An exposed isoleucine, on a strand between an aspartate and a glutamate, marks this site on a PilZ domain-containing protein from unclassified Candidatus Omnitrophota.

Target: MIERRKNIRAKKNIPLKLADTAFDIITETVDISSSGVYCRVTRNLVPMSKIEVVLLIPGKDASSPTRKIRCKGVVVRTEPAIIKYADKAHYNIAIFFTDISKKDQKIAEDYVASGNLDPAEIQISQ

Starting 66-residue minibinder: QDDDVIKISLTKNFGDATHTLDITIKNGKLSFLYEEEGPPPSKETRSKAVDEFFDVIEEVQQKLQQ

Structure prediction before any mutation:
């Protein structure tokens, strides 16, 4: 039996760096899951582009340090974004993680779970 | 009204190129905009500058958690 997993997304704005040989972009996530991020940038990144990803996951509490996740990803979707009063074209970019350590994926999973934790909402929707 | 908004702007120049990081803190929430203008410098120079900007973001985020 193939396991069915919900790909829970947290609507959190997390600092994000995207890089390859041609560019470096600093932005923030619109949302995040254990398998990827959705963000907005001012560069049209084409699907199938391979990129380096760095995320700054906040510590669990005020005394915990920021947890930095470094991995690789691929752009899986790019769409123009309409941003009110923007001076530049914006693009909504979906990125799938392709090379992420088990430790770092666990950090993302735990963050996503804590960011969406409403036991009634999450558990009822199953 | 922009009460309770903190804006921090950082700029680095590389010949004719300008790289800018604008950080906004509103209601304890961090956001930012990173922009590059002009002909890009070498990959090494650009990456170093971007890493320094990203380090600032990390420091601000850490302080806001407190």
């Amino acid at each position: 039996m193939i396991e069915r997993r919900k790909n829970i997304r947290a609507k959190k704005n997390i600092p994000l760096k995207l890089a390859d040989t041609a560019f470096d972009i600093i932005t923030e996530t619109v949302d995040i899951s254990s398998s990827g991020v959705y963000c907005r940038v001012t560069r049209n990144l084409v699907p199938m582009s391979k990129i380096e990803v760095v995320l700054l996951i906040p510590g669990k509490d005020a005394s915990s340090p920021t947890r930095k996740i470094r991995c690789k990803g691929v752009v899986v979707r790019t769409e123009p974004a309409i941003i009110k009063y923007a001076d530049k074209a914006h693009y909504n970019i979906a990125i799938f993680f392709t090379d992420i350590s088990k430790k770092d994926q666990k950090i993302a999973e735990d963050y996503v779970a804590s960011g969406n934790l409403d036991p009634a909402e999450i558990q009822i929707s199953q | 009204q922009d009460d309770d908004v903190i804006k921090i702007s950082l700029t680095k120049n590389f010949g004719d190129a300008t790289h800018t990081l604008d950080i906004t803190i509103k209601n304890g929430k961090l956001s930012f905009l990173y922009e590059e203008e002009g002909p890009p410098p070498s990959k090494e120079t650009r990456s170093k500058a971007v890493d320094e900007f990203f380090d600032v973001i990390e420091e601000v985020q850490q302080k806001l958690q407190q």

All structures and binding effects here are computed, not measured.

That isoleucine, target I26, meets F32 and Y34 on the binder's third strand and V50 and F54 on its helix. The helix runs from target D24, past P15 and L56, to the target's 58–66 loop. Each mutant makes swaps in the baseline, the best binder so far.

## Mutant 1

E36D, S47N and F54Y together are predicted to be very harmful. In the baseline, E36 grazes the target, S47 hydrogen-bonds to target D24, and F54 nestles among target P15, L16, K17, I26, V54 and L56. The mutant cannot be placed reliably, so the cause is unresolved.

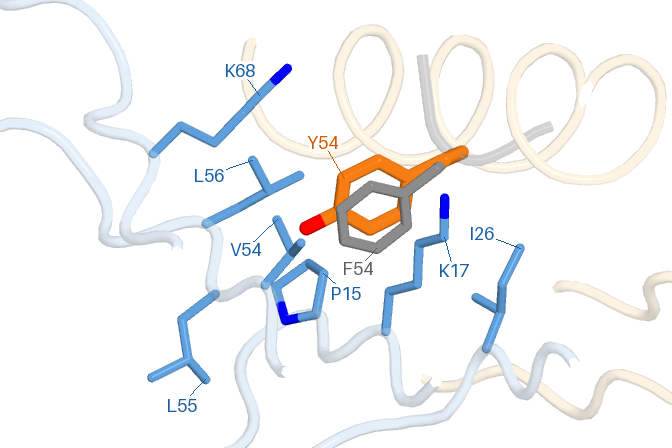
F54Y, old side chain gray and new orange, with target residues including P15, I26 and L56 in blue. Only one of the repeated predictions is pictured each time, with dashes for its possible hydrogen bonds; a bond that most other predictions lack is treated as absent in the text.

## Mutant 2

S47R alone is predicted to be harmless, with no gain. A hydrogen bond to target D24 becomes a salt bridge, perhaps adding little because binder K43 and R46 already pair with that aspartate. Serine stays.

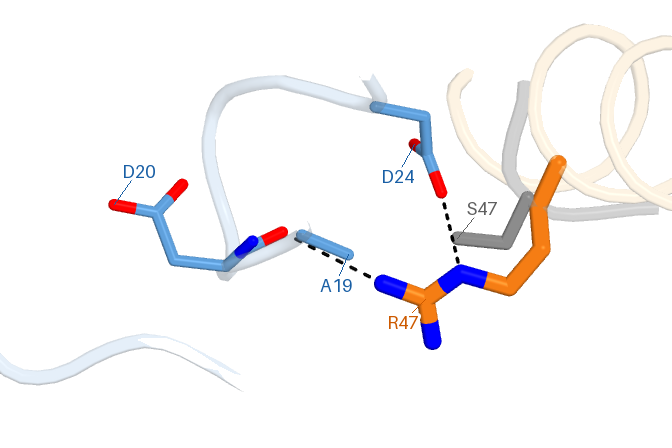
S47R beside target A19, D20 and D24.

## Mutant 3

The charge reversal K43E comes out as harmless in the prediction, and is not kept. Glutamate still touches target T21 but gives up lysine's bonds to target D24 and the D20 backbone, while binder S47 also releases D24. These polar links seem dispensable.

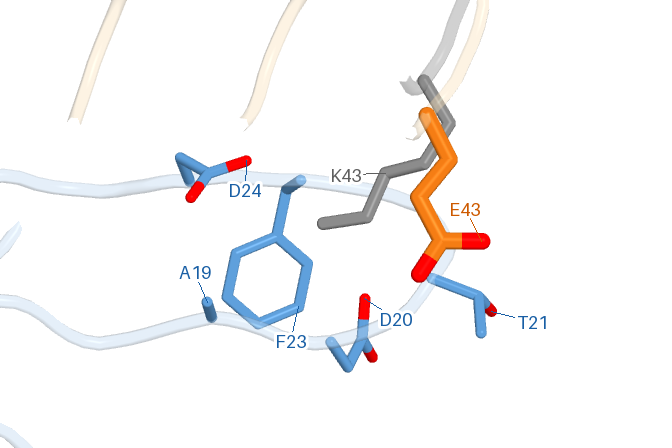
K43E near target D20, T21 and D24.

## Mutant 4

Q61M, late in the helix, is predicted to be helpful. Glutamine touches target P15 and hydrogen-bonds to the L56 backbone; methionine trades that bond for packing across target P15, L56, I57, P58 and T66. A flexible nonpolar chain plausibly suits this largely hydrophobic patch. M61 joins the baseline.

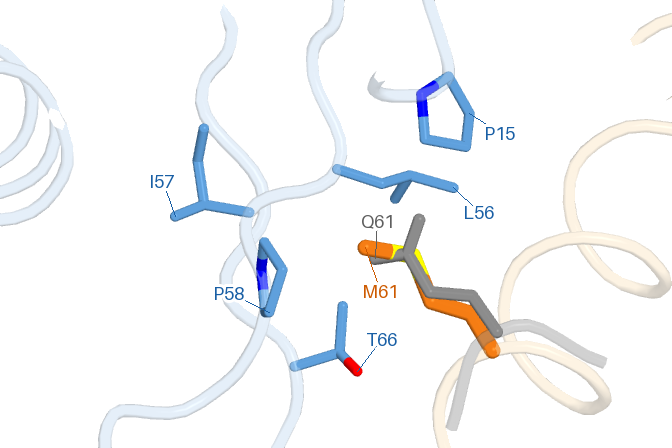
Q61M among target P15, L56, I57, P58 and T66.

## Mutant 5

The prediction for V50I, F54Y and E58Q is harmful. Position 50 loses target K17, and the salt bridge from 58 to target K68 becomes a hydrogen bond. Y54 adds hydrogen bonds to the target backbone, which may not repay the cost of burying a hydroxyl. No swap can be singled out.

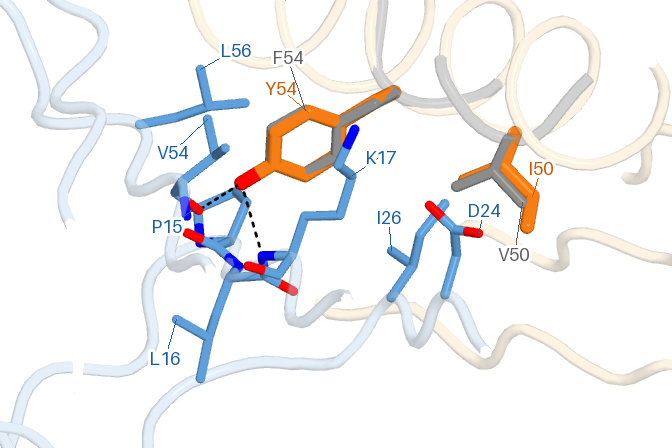
F54Y and V50I with target P15, K17, D24, I26 and L56.

## Mutant 6

Pairing F53Y with I57P is predicted to be very harmful. Beforehand, binder F53 skims target I26 and binder I57 rests on target P15; afterwards, no dependable pose emerges. Proline may disrupt the helix, though it is not tested alone.

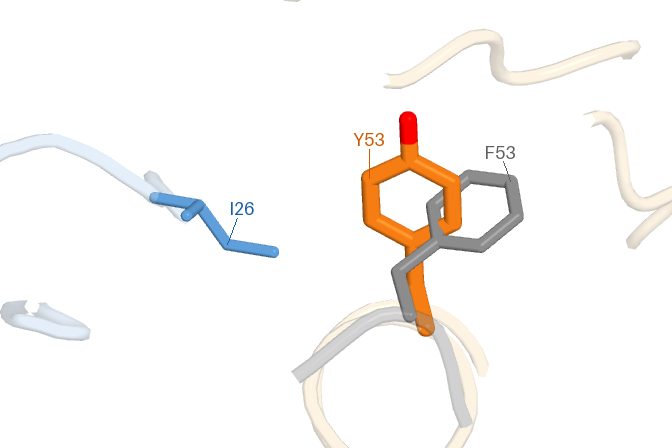
F53Y beside target I26, with the mutant overlaid on the baseline pose.

## Mutant 7

S47R, now alongside M61, is predicted to be harmless but no better. Arginine bonds to target D24, E52 and the D20 backbone, while binder K43 loses its bonds to D20 and D24. The two cations appear to compete, and S47 remains.

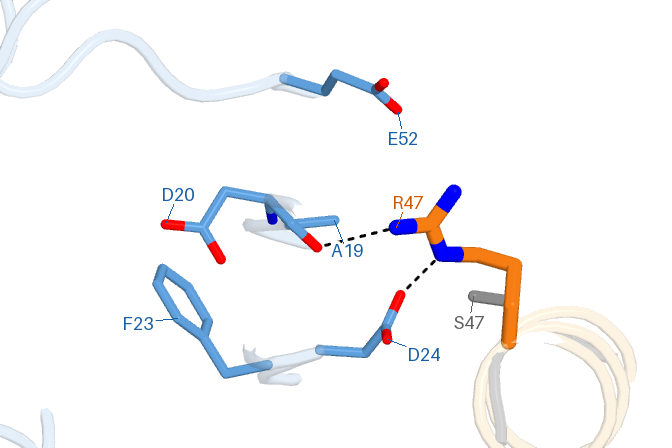
S47R with target D20, D24 and E52.

## Mutant 8

E36R, F54Y and Q65D are expected to be strongly harmful as a set. They alter a marginal contact with target D24, the enclosed phenylalanine, and a glutamine bonded to the backbone of target G59 and S64. Without a trustworthy pose, contacts cannot apportion blame.

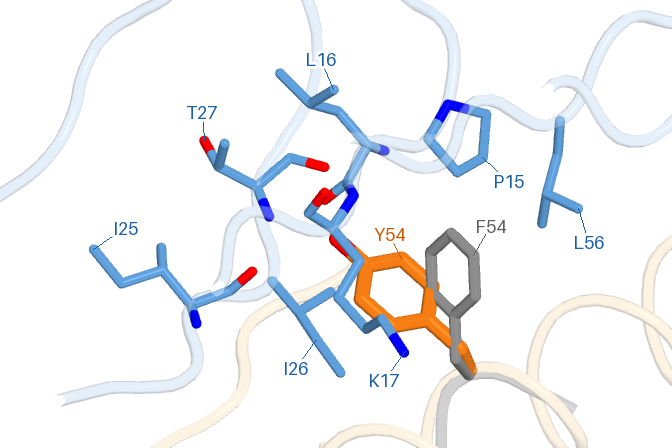
F54Y overlaid on the baseline pose, near target P15, K17, I26 and L56.

## Mutant 9

Y34F with M61L is predicted to be harmless, leaving the baseline unchanged. F34 keeps target I26 and adds I25, so the hydroxyl seems unnecessary. L61 holds target P15, L56 and P58 but loses I57 and T66, while binder E36 gains a salt bridge to target R43. Gains and losses may cancel.

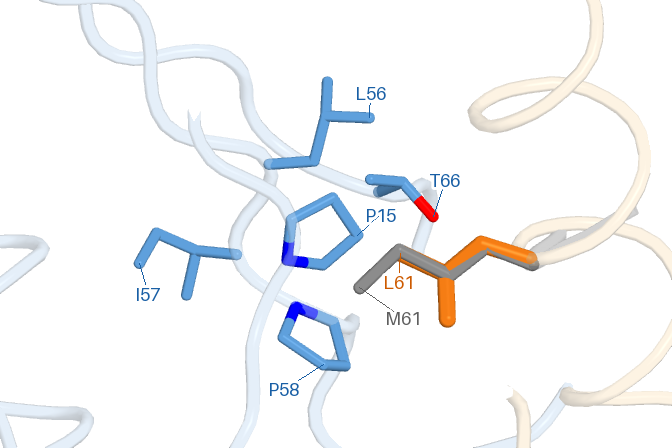
M61L with target P15, L56, I57, P58 and T66.

## Mutant 10

For I57Y and M61T, the predicted effect is very harmful. Both original side chains lie against target P15, and the mutant finds no convincing placement. Tyrosine might crowd that spot, and threonine may be too short to replace methionine.

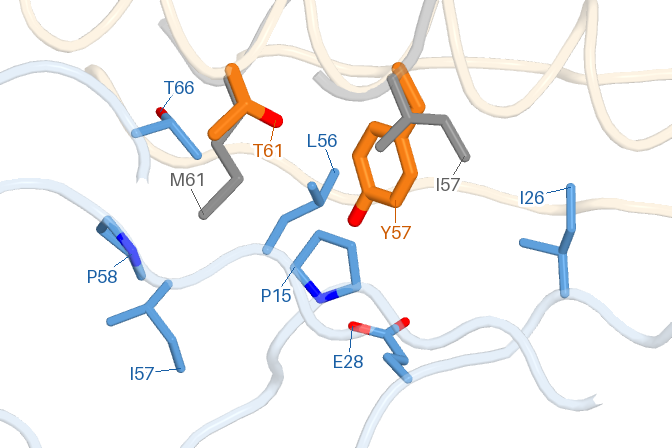
M61T and I57Y near target P15, I26, L56 and P58.

## Mutant 11

V50I plus I57M is predicted to be harmful. I50 keeps valine's partners, and M57 adds target L56 to P15. However, binder R46 loses its salt bridge to target D24, binder D51 approaches that like charge, and M61 loses target I57. The new side chains may nudge the helix out of place.

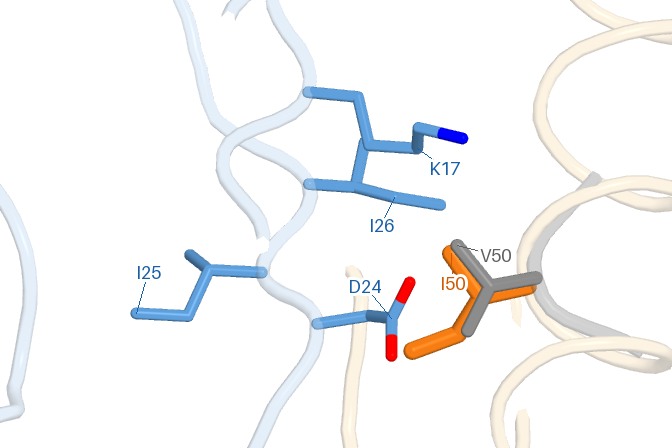
V50I against target K17, D24, I25 and I26.

## Mutant 12

Combining E35R and M61S is predicted to be harmful. On the third strand, R35 gains a salt bridge to target D87, but serine hardly reaches the patch methionine covers. That lost packing is the likelier cause.

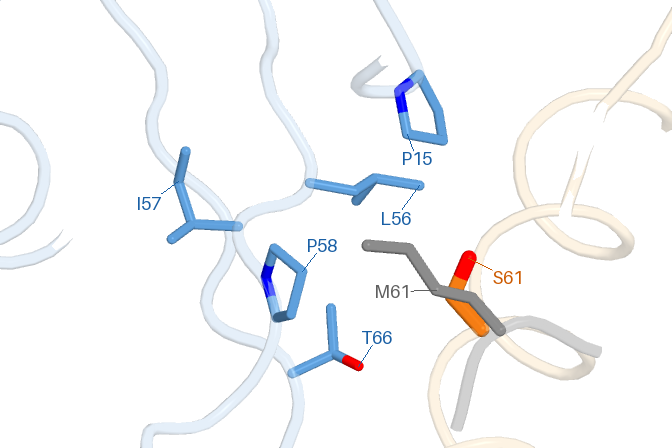
M61S facing target P15, L56, P58 and T66.

## Mutant 13

K43E and I57L are predicted to be helpful, and both enter the baseline. E43 again retains only target T21, while binder R46 picks up the target D20 backbone. L57 touches target P15 as isoleucine does. Since K43E alone is neutral on an earlier baseline, leucine's greater helix preference may matter, but this is not isolated.

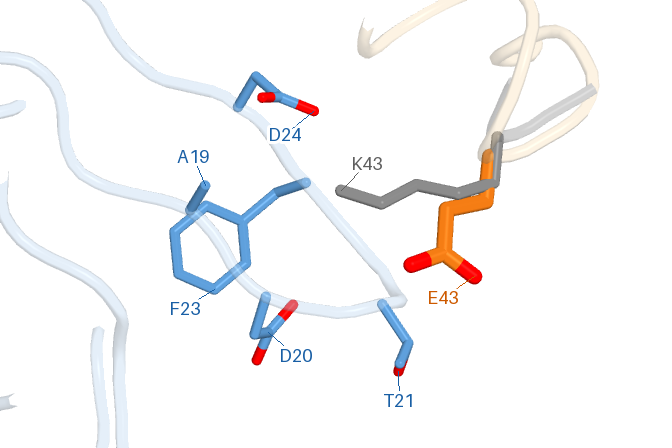
K43E beside target D20, T21 and D24.

## Mutant 14

V50I, L57I and Q66E make a mutant predicted to be very harmful. All three keep their partners, with the terminal residue just brushing target A62. Elsewhere, binder E43 loses target T21, and R46 exchanges its backbone bonds at target D20 and T21 for one at D24. Extra β-branched bulk may shift how the helix sits.

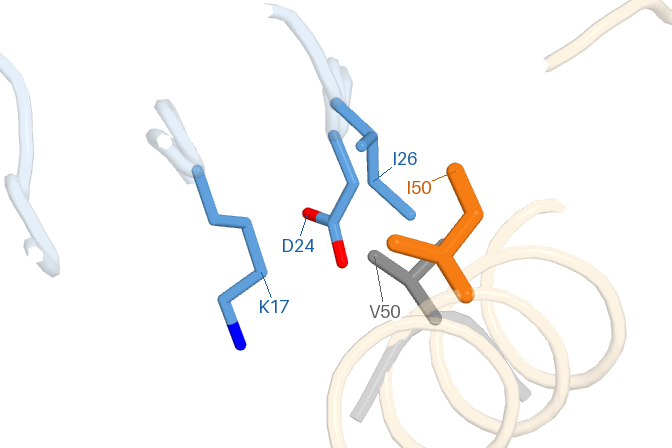
V50I with target K17, D24 and I26.

## Mutant 15

On its own, R46F is predicted to be very harmful. Arginine bonds to the backbone of target D20 and T21, lies against F23 and pairs with D24. Phenylalanine, lacking both charge and side-chain donors, holds no lasting contact. This polar network appears to be an anchor.

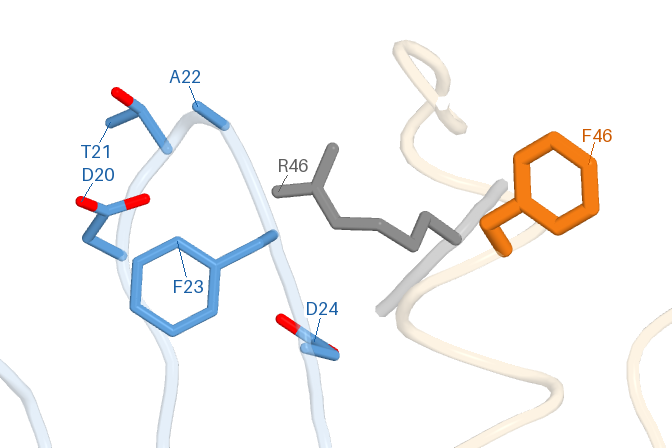
R46F near target D20, T21, F23 and D24.

## Mutant 16

Q1N, T45S and S47R are together predicted to be helpful, and all carry forward. Positions 1 and 45 make no stable target contact. Where S47 only grazes target D24, R47 forms a salt bridge and also bonds to the target D20 backbone. Removing K43 may have made room for this previously neutral arginine, although the other swaps could contribute.

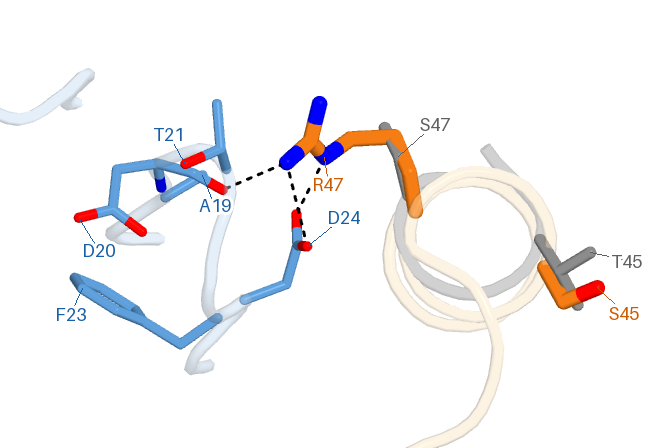
S47R and T45S with target D20, T21 and D24.

## Mutant 17

D3G with L33D is computed to be harmful. Neither position engages the target before or after, so contacts offer no explanation. Aspartate is a poor strand former and may destabilize the binder's third strand.

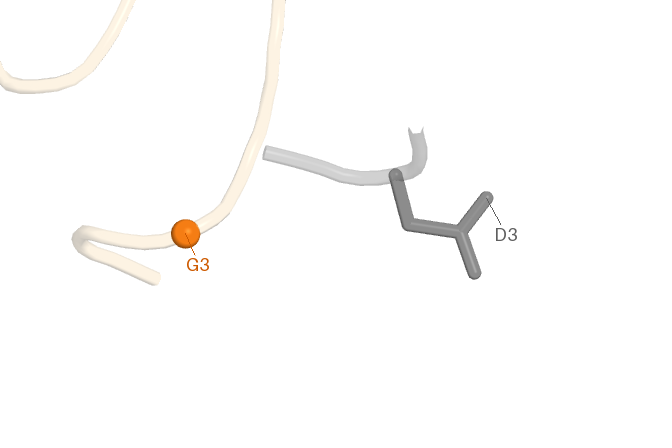
D3G, with the old binder overlaid on the new pose and no target residue nearby.

## Mutant 18

The strand swaps S9N and L30M are predicted to be harmless, and are not adopted. Position 9 stays off the interface, while M30 comes to brush target P15 as binder L57 loses it.

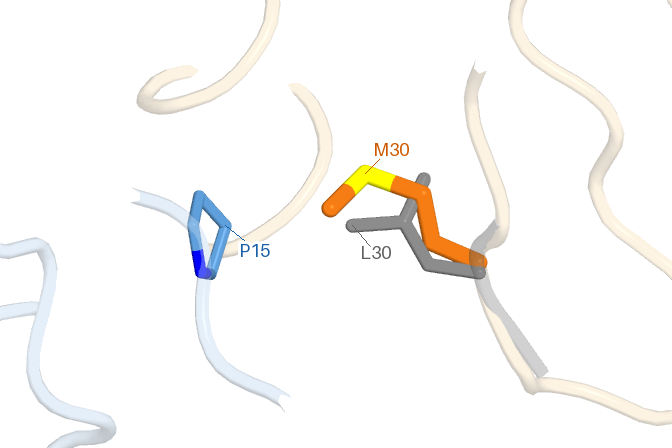
L30M beside target P15.

## Mutant 19

K7R, T18V and K29R register as harmless in the prediction. These strand positions have no persistent target contact in either form, and the baseline stands.

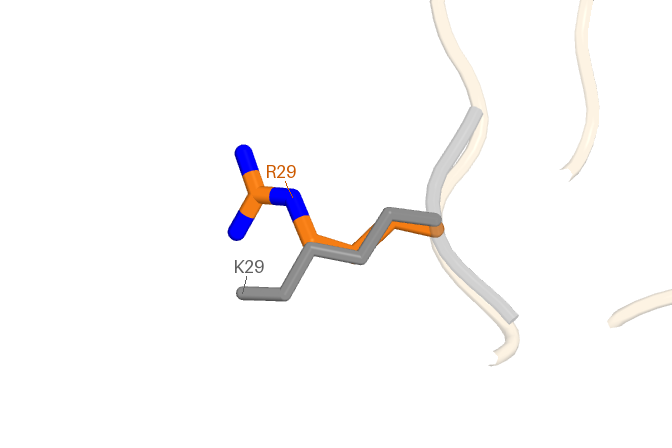
K29R, with no target residue close enough to draw.

## The resulting binder

Mutant 16 is the best overall, carrying Q1N, K43E, T45S, S47R, I57L and Q61M. It is predicted to be far better than the start, with a confidently modelled interface.

Final sequence: NDDDVIKISLTKNFGDATHTLDITIKNGKLSFLYEEEGPPPSEESRRKAVDEFFDVLEEVMQKLQQ

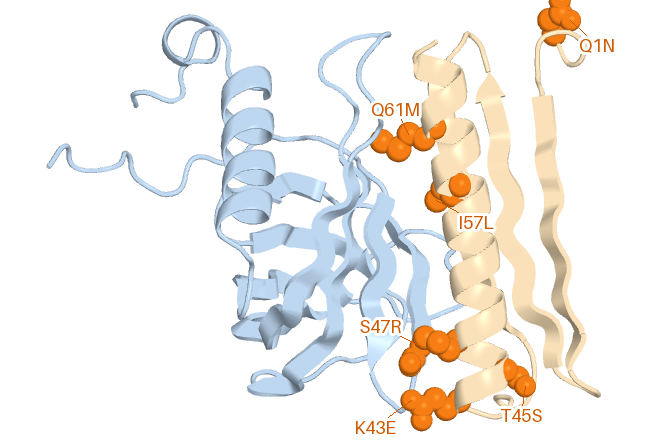
The final complex, target pale blue and binder pale orange, with changed side chains as orange spheres.

The predictions favor a nonpolar center: binder F32, an aromatic at 34 and V50 around target I26, F54 between target P15, I26 and L56, and L57 on target P15. Position 61 suits methionine, with leucine apparently tolerated.

They also favor polar contacts on either side. Binder R46 grips target D24 and the neighboring backbone, joined by R47 when 43 is glutamate. In the final model, binder D51 pairs with target K17, binder D55 and E58 with target K68, and binder Q62 and Q65 hydrogen-bond to the target's 58–66 loop.

The clearest thing to avoid is losing R46. Isoleucine at 50, tyrosine at 54, proline or larger residues at 57, short polar residues at 61 and aspartate at 33 occur only in mutants predicted to be harmful, though always alongside other swaps.